Side-chain substitutions in a minibinder against a DUF4402 protein

The target is a DUF4402 domain-containing protein from Pseudoalteromonas.

Target sequence: MWRYMVLALLFASHWAKAQDISVVKKLSFGTIAIIDQNSAGTVTIEPNVRPQTSSNILFVEFGHAAEILLTDFPHNRQISVQSTIYNDWFGYWNLGASDAFQLTELYHEKAIYTDSVGSGEFKVGGQLRFAGNGKSLSDGVQTLNVEITLSY

Starting binder sequence: MKKTIGFRPRYEEDENLDLKDLLEEAKDELEDEEYKALAERVDKLLEENDEDSNIALLISIDFDLFIKE

Structure prediction before any mutation:
């Protein structure tokens, strides 16, 4: 009898809901036109603010902040949001070096609060700097050494 | 408890545009002050450079966010 109770407890623990993080919207810098490839520029996406660029860059399609949803977190809990940027260049330029764009800032709340059912949401914006060194780009996908850490 | 989100930029060069064509496309999409600033910048570039070499680079940039293990 107690052996079946132990097995049932083990099976119940395999079915317990776990906290989850969903990216509802990715961080998008949109489609930009760089009108002077020899001039540095910026693209800025702040949460709840109209996207902005420097004078040598124009939005063809606006970007938007990322939206991140937390579910099944502890109820009514403060979640700390911290970001770290270590190696932040991307866009191949020369001999495999990633030096066309630099992620210079991340914009986000420093804390969010989960509700009575363990749900929460926050936005992530960013700022890019275009180097403006006149070199060609290649299409690509990279992984940056950039992180957002959630903790409680 | 600690959870970490990583960043993966995805970037793609679209078609390049002549700066004159860029101004024509922007005219209906920008507010007057934004259009004026763009036109002044383009005029300056055309004065300084050969027209055949004045092409805007169009690029799409998105960041895929992913949960690190």
């Amino acid at each position: 009898m107690w052996r079946y109770m132990v097995l049932a407890l083990l099976f119940a623990s395999h079915w317990a809901k776990a906290q989850d993080i969903s990216v509802v919207k990715k961080l998008s810098f949109g489609t930009i036109a760089i009108i002077d490839q020899n001039s540095a520029g910026t693209v800025t996406i702040e949460p709840n603010v109209r996207p902005q660029t420097s004078s040598n860059i124009l939005f063809v399609e606006f970007g938007h902040a990322a939206e991140i949803l937390l579910t099944d977190f502890p109820h009514n809990r403060q979640i700390s949001v911290q970001s770290t940027i270590y190696n932040d260049w991307f866009g191949y330029w020369n001999l495999g070096a990633s030096d066309a764009f630099q992620l210079t800032e991340l914009y986000h709340e420093k804390a969010i609060y989960t509700d009575s059912v363990g749900s929460g949401e926050f936005k992530v914006g960013g700022q890019l700097r275009f180097a403006g060194n006149g070199k060609s780009l290649s299409d690509g996908v990279q992984t940056l050494n950039v992180e957002i850490t959630l903790s409680y | 408890m600690k959870k970490t989100i990583g960043f993966r930029p995805r970037y793609e060069e679209d078609e390049n545009l002549d700066l004159k064509d860029l101004l024509e496309e922007a005219k209906d999409e920008l507010e007057d002050e934004e259009y004026k600033a763009l036109a002044e910048r383009v005029d300056k570039l055309l004065e300084e450079n050969d027209e055949d070499s004045n092409i805007a680079l169009l690029i799409s940039i998105d960041f895929d966010l992913f949960i690190k293990e």

All structures and binding effects described here are computed estimates, which only experiments could confirm.

The first variant changes binder Arg41 to Phe, Leu45 to Phe and Ile61 to Met. Arg41 forms a salt bridge with target Asp36, Leu45 touches target Ile35 and Asp36, and Ile61 sits among target Phe29, Phe90, Phe101 and Leu128. Computed binding goes down, so the starting design remains the current lead. The salt bridge disappears, Phe45 loses Ile35, and Met61 trades Phe29 for target Ile32; any of these losses could contribute.

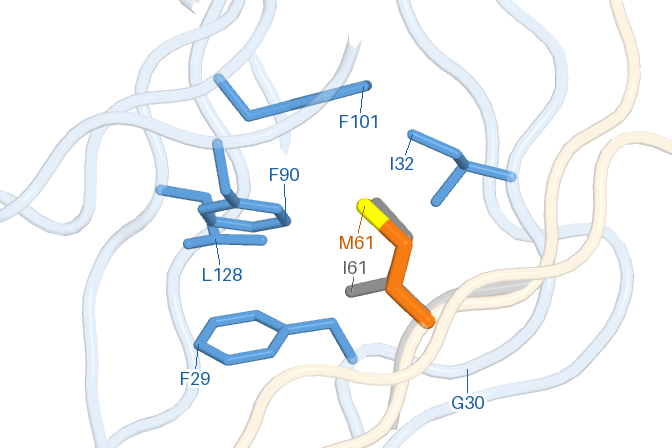
Ile61 to Met near target Phe29, Ile32 and Phe101, with the old side chain gray, the new one orange and target residues blue. Only one of the repeated predictions is pictured each time, with dashes for its possible hydrogen bonds; a bond that most other predictions lack is treated as absent in the text.

Binder Lys2, which rests against target Thr149 from the first strand, changes to Ile. Predicted binding is essentially unchanged, and the substitution is not kept. Ile2 only grazes target Thr149, Leu150 and Ser151, apparently burying little of its hydrophobic surface.

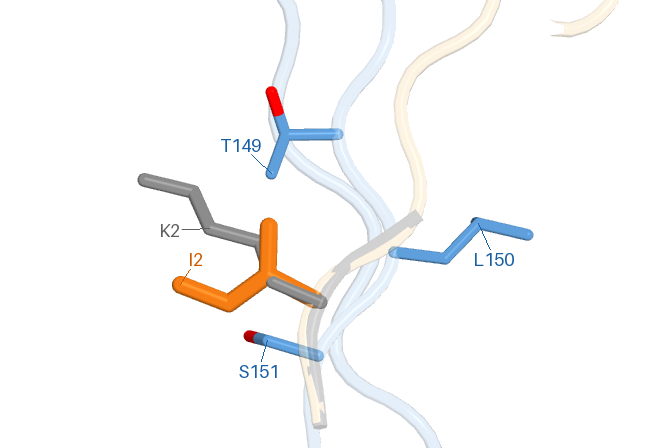
Lys2 to Ile beside target Thr149, Leu150 and Ser151.

The next variant combines Phe7 to Tyr, Leu45 to Arg and Leu57 to Gln. Phe7 contacts a patch including target Leu106, Val124, Val146 and Ile148, while the leucines lie along target Ile34 to Gln37. Predicted binding is much weaker. Tyr7 loses Leu106 and Val124, and Arg45 and Gln57 exchange some nonpolar contacts for hydrogen bonds. Placing polar groups against hydrophobic surfaces is a plausible cost at all three sites.

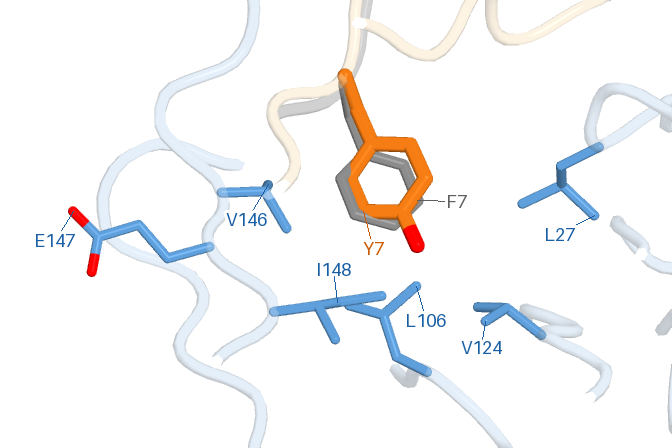
Phe7 to Tyr among target Leu106, Val124, Val146 and Ile148.

Phe7 to Tyr returns with Ile61 to Tyr, Asp62 to Lys and Phe63 to Ile. In the binder's third strand, Asp62 pairs with target Lys26, while Ile61 and Phe63 share target Phe29, Phe90 and Leu128. This variant is far less likely to bind, by the model, and has no reliable placement on the target. Poorer hydrophobic fit and repulsion between Lys62 and target Lys26 are possible causes.

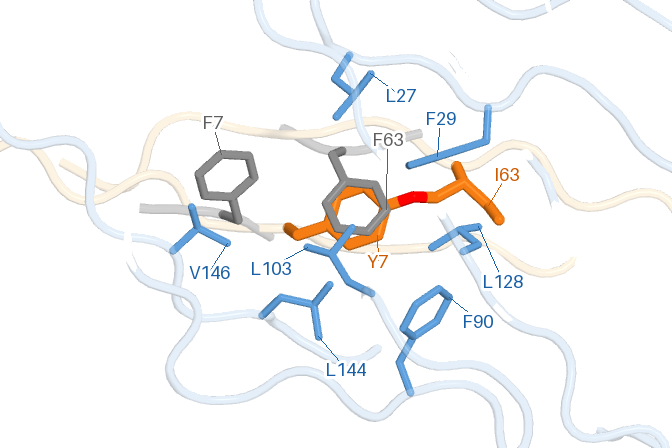
Phe7 to Tyr and Phe63 to Ile, with target Phe29, Phe90, Leu144 and Val146.

Another variant changes Phe7 to Met, Leu22 to Asn and Ile59 to Val. Leu22, in the first helix, touches target Ala33 and Leu58, and Ile59 touches target Ile32, Phe101 and Leu137. The combination is predicted to be tolerated, without displacing the current lead. Met7 retains target Leu106, Val146 and Ile148, Asn22 meets target Val60, and Val59 loses Phe101. Position 7 seems not to require an aromatic ring.

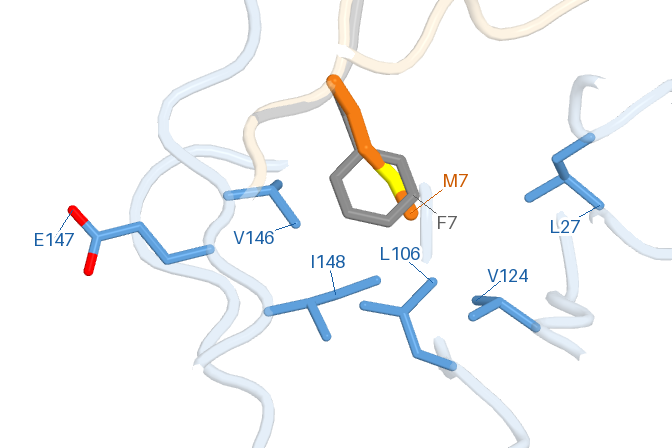
Phe7 to Met among target Leu106, Val146 and Ile148.

Val42 to Lys, Leu58 to Ile and Phe66 to Tyr alter binder residues that lie near target Ile35, Ala33 and Thr143, respectively. Computed binding stays about level, and the current lead stands. Lys42 makes no lasting contact, Ile58 keeps Ala33, and Tyr66 only brushes Thr143, suggesting that these positions are relatively permissive.

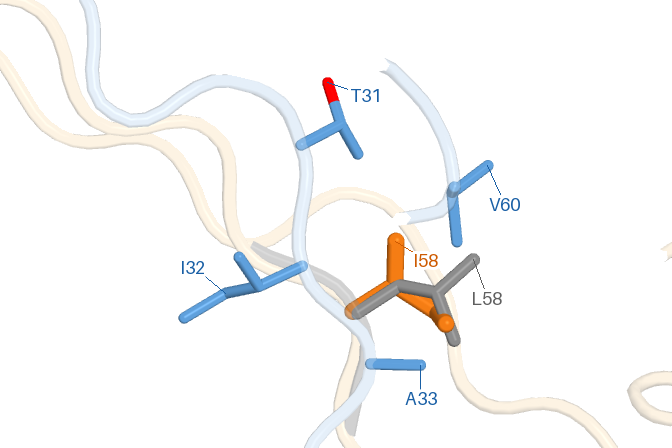
Binder Leu58 to Ile near target Thr31, Ala33 and Val60.

Tyr11 to Glu is tested with Arg41 to Glu and Phe63 to Met. Tyr11 lies between target Phe90 and the loop bearing Asp139, Arg41 pairs with target Asp36, and Phe63 fills a pocket lined by target Leu27, Phe29, Leu103 and Leu144. The set is predicted to be severely damaging, and no dependable complex emerges. Removing two aromatic rings while adding negative charge near target aspartates could account for this.

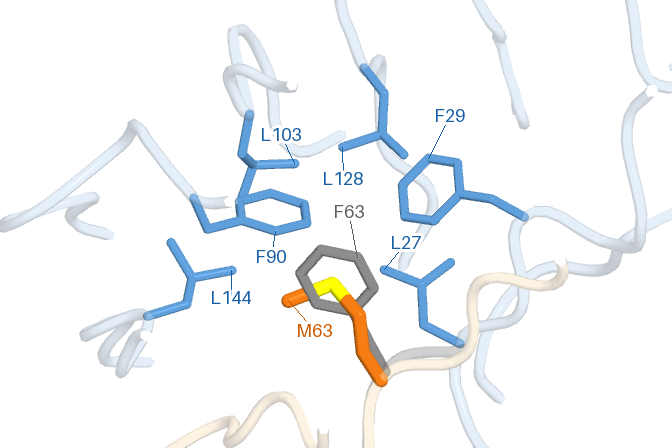
Phe63 to Met among target Leu27, Phe29, Leu103 and Leu144.

The next substitutions are Ile5 to Leu, Ile61 to Tyr and Phe63 to Val. Ile5 contacts target Ile68 and Ile148, and the other two meet the cluster around target Phe29. Computed binding goes down sharply, leaving the binder's position uncertain. Hydrophobicity alone may be insufficient, since tyrosine could crowd one site while valine underfills its neighbor.

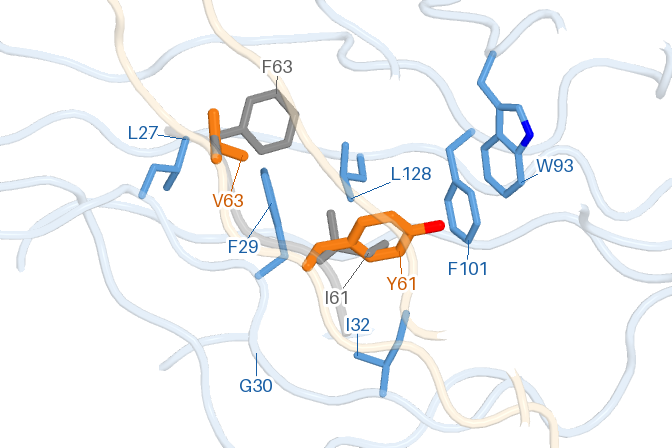
Ile61 to Tyr and Phe63 to Val near target Leu27, Phe29, Phe101 and Leu128.

Binder Lys3, which touches target Ile21 and shares a backbone hydrogen bond with target Leu150, changes to Tyr. Predicted binding is about the same, so lysine stays. Tyr3 reaches target Phe73 and hydrogen bonds to target Gln19, but these added contacts bring no evident benefit.

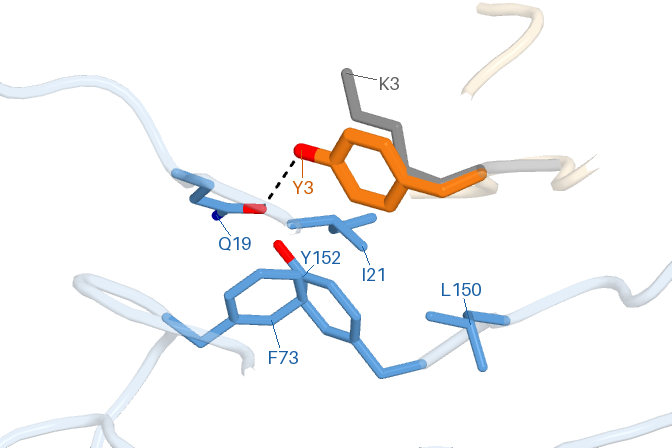
Lys3 to Tyr beside target Gln19, Ile21 and Phe73.

Glu29 to Arg reverses the charge of a binder loop residue that has no persistent partner on the target. Predicted binding is stronger, and this variant becomes the current lead. Arg29 lies against target Val60 and forms a salt bridge with target Glu61, while binder Ala26 also gains Val60. The substitution acts alone here, and charge complementarity is the likely reason for its effect.

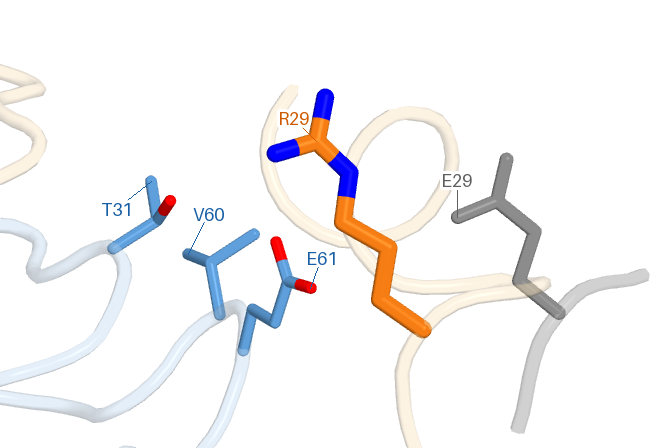
Glu29 to Arg near target Val60 and Glu61, with the old binder laid onto the new pose.

On this background, Glu13 to Tyr accompanies Leu57 to Met, Ile59 to Glu and Asp62 to Asn. Glu13 touches target Leu137, Leu57 and Ile59 form backbone hydrogen bonds with target Ile34 and Ile32, and Asp62 pairs with target Lys26. The variant is less likely to bind, by the model. Tyr13 adds target Ser138, but the salt bridge is lost, Glu59 lies near the like-charged target Glu61, and binder Ala56 takes over the bond to Ile34. Part of the strand appears to slip, perhaps to avoid burying glutamate.

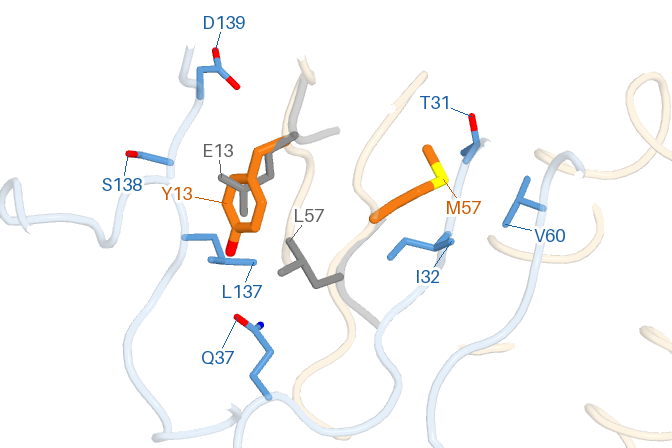
Glu13 to Tyr and Leu57 to Met, with target Thr31, Gln37, Leu137 and Ser138.

Glu34 to Gln, Ser60 to Gln and Phe66 to Met come next. In the current lead, Glu34 touches target Phe62, Ser60 hydrogen bonds to target Thr31, and Phe66 skims target Thr143. Computed binding goes down. Gln34 keeps Phe62, but Gln60 loses the hydrogen bond, Met66 makes no regular contact, and the salt bridge of binder Arg29 breaks. The missing polar interactions may explain the decline.

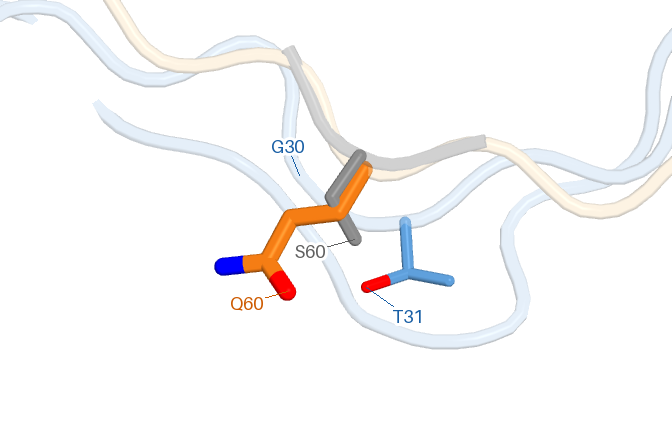
Ser60 to Gln beside target Gly30 and Thr31.

A further variant carries Ile5 to Ser, Glu34 to Val and Ile59 to Gln. On the target, Ile5 contacts Ile68 and Ile148, Glu34 contacts Phe62, and Ile59 contacts Ile32 and Phe101. Predicted binding is far weaker, with no well-defined bound arrangement. Replacing a hydrophobic residue with a polar one in both interface strands probably undermines their packing.

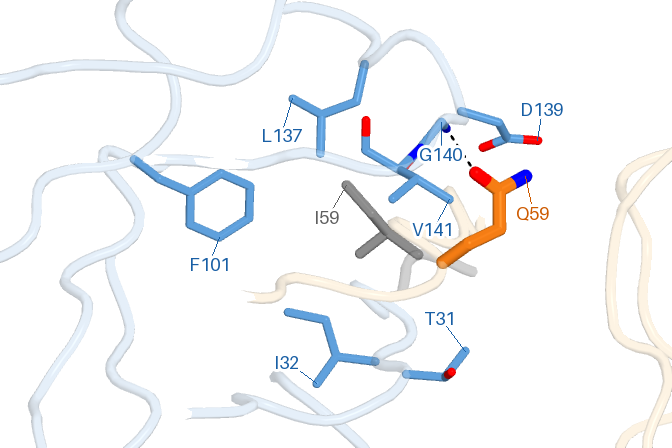
Ile59 to Gln near target Ile32, Phe101 and Leu137.

Arg10 to Lys, Ala26 to Leu and Glu34 to Asp affect binder contacts with target Val141, Val60 and Phe62, respectively. Together they are predicted to be damaging. Lys10 keeps Val141, but Leu26 and Asp34 make only glancing contacts, and binder Arg29 and Leu30 both lose Val60. The larger residue at position 26 may hold the adjoining loop away from the target.

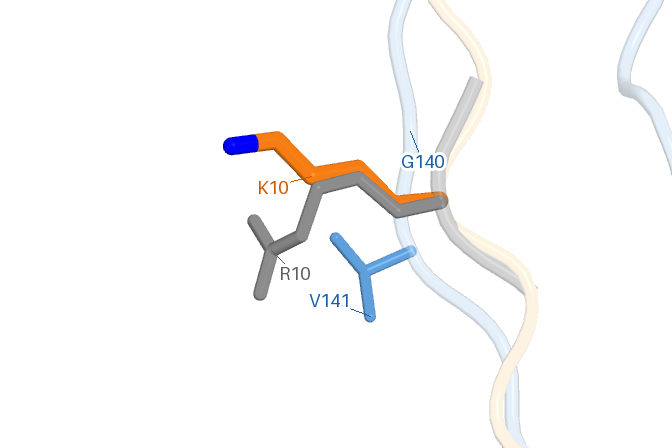
Arg10 to Lys beside target Gly140 and Val141.

Lys2 to Glu, Lys3 to Trp and Ile55 to Asp are made together. The lysines touch target Thr149 and Ile21, while Ile55 lightly meets target Ile34 and Ile35. Computed binding goes up, and all three pass into the current lead. Trp3 spreads across target Gln19, Ile21, Phe73, Leu150 and Tyr152, Glu2 adds target Ser151, and Asp55 remains peripheral. The broad indole may bury surface that tyrosine could not, although its contribution is not isolated.

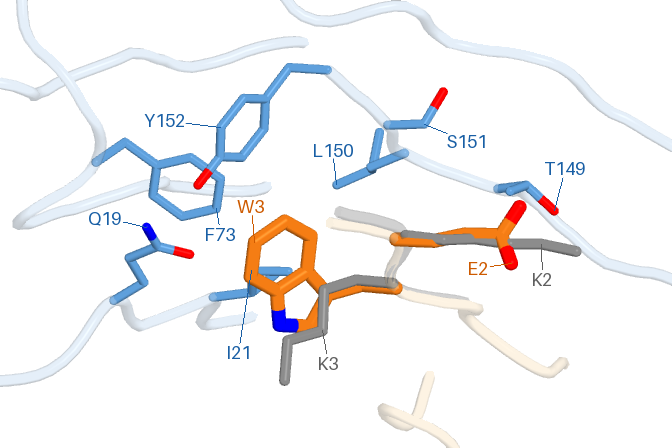
Lys3 to Trp and Lys2 to Glu, with target Ile21, Phe73, Ser151 and Tyr152.

The following variant has Phe7 to Trp, Ala26 to Pro, Ile59 to Glu and Asp62 to Asn. The original residues' target partners include Leu106, Val60, Ile32 and Lys26, in that order. By the model, it is much less likely to bind, and its contacts cannot be assigned with confidence. The last two substitutions also appeared in an earlier variant with weaker predicted binding; here tryptophan may add crowding and proline may disturb the first helix.

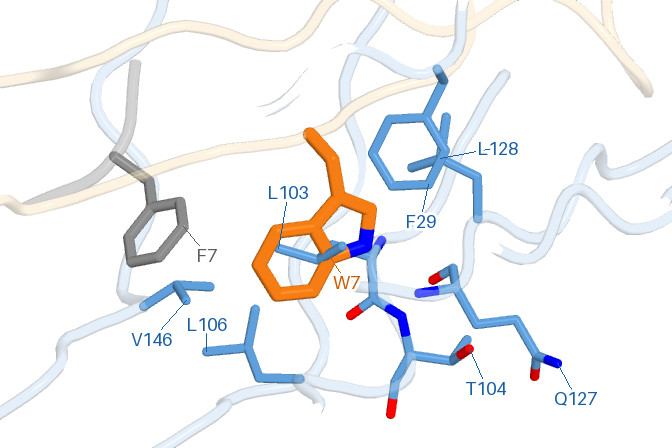
Phe7 to Trp near target Leu103, Leu106 and Val146, with the variant laid onto the earlier design's pose.

Leu19 to Asp is combined with Glu34 to Asp and Asp55 to Asn. Leu19 and Asp55 lie at the fringe of target Ile35, and Glu34 touches target Phe62. Predicted binding is much weaker. Asp19 has no consistent partner, yet Asp34 gains a salt bridge with target Arg50 and Asn55 a backbone hydrogen bond to target Gln37. The contacts do not explain the result, though losing Leu19 might destabilize the binder's own fold.

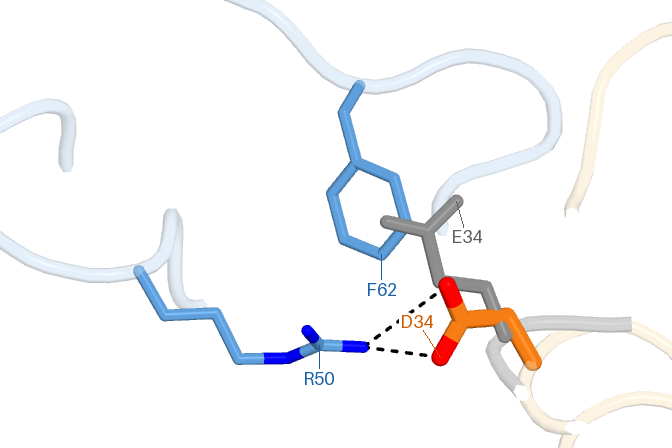
Glu34 to Asp beside target Arg50 and Phe62.

Phe7 to Leu is combined with Asp14 to Val, Asn54 to Val and Ala56 to Val. Phe7 contacts target Leu106 and Val146 through Ile148, Ala56 grazes target Ala33 through Ile35, and the two loop residues have no stable partners. The set is predicted to be advantageous and joins the current lead. Leu7 retains Val146 and Ile148, Val14 engages target Leu137 through Asp139, Val56 settles against Ile35, and Val54 stays free. The new valine contacts may be responsible, but the four effects cannot be separated.

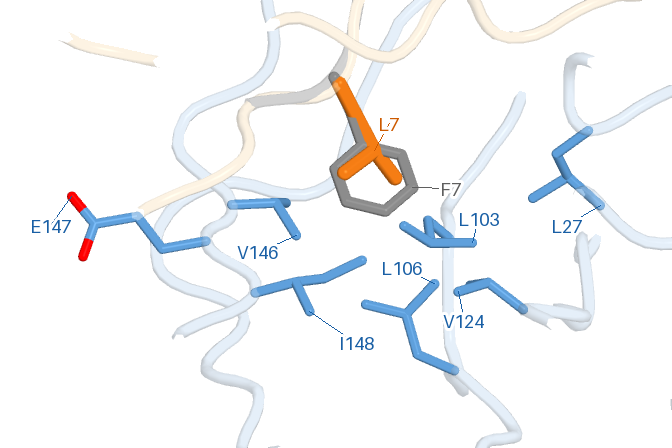
Phe7 to Leu among target Leu106, Val146 and Ile148.

Binder Leu7, touching target Val146 and Ile148, then changes to Val. Computed binding hardly moves, and leucine is retained. Val7 loses Ile148 but keeps Val146 and the backbone hydrogen bond to target Leu144, again suggesting that nonpolar side chains of several sizes fit here.

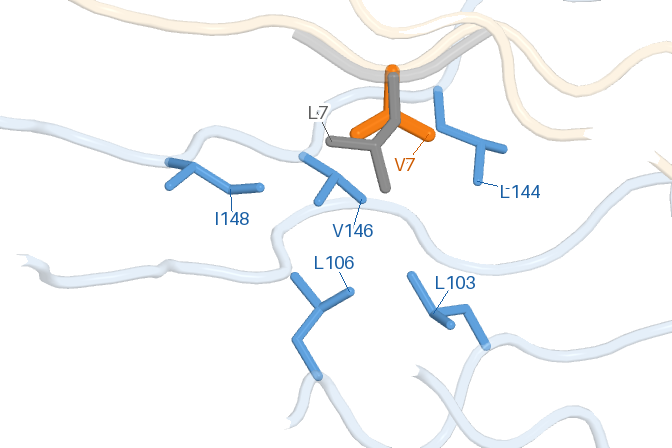
Leu7 to Val near target Leu144, Val146 and Ile148.

The best design overall carries Lys2 to Glu, Lys3 to Trp, Phe7 to Leu, Asp14 to Val, Glu29 to Arg, Asn54 to Val, Ile55 to Asp and Ala56 to Val. Its predicted binding is far stronger than that of the starting design, and its interface is modelled with confidence.

Final binder sequence: MEWTIGLRPRYEEVENLDLKDLLEEAKDRLEDEEYKALAERVDKLLEENDEDSVDVLLISIDFDLFIKE

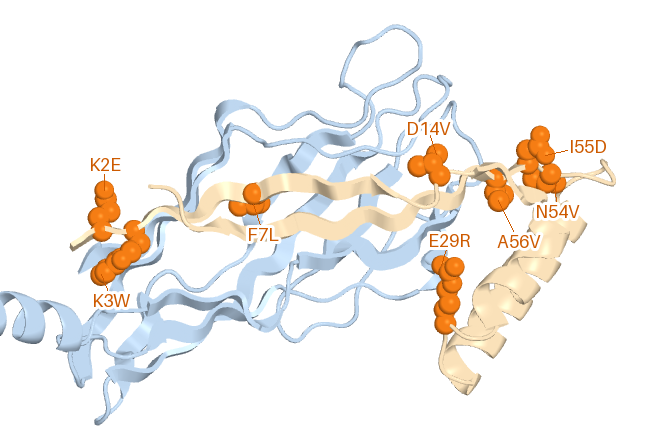
The final complex, with the target pale blue, the binder pale orange and side chains that differ from the start as orange spheres.

The predictions favor a binder whose first strand pairs with the target backbone between Gly140 and Tyr152, and whose third strand pairs with it between Leu27 and Ile34. Binder Ile59, Ile61 and Phe63 appear to anchor the hydrophobic center, supported by Ile5, Leu57 and the ring of Tyr11, although the evidence comes from combined substitutions. Binder position 7 accepts Phe, Met, Leu or Val, whereas every variant with Tyr or Trp there fares poorly.

Around this center, the predictions favor arginine at binder position 29 near target Glu61, the only gain traced to a single substitution. They also support, less directly, tryptophan at 3, valines at 14 and 56, a small residue at 26, and keeping Ser60 and Asp62 for target Thr31 and Lys26. They disfavor combinations that put polar side chains at binder positions 5, 19 or 59, reshape 61 and 63, or bring like charges together across the interface.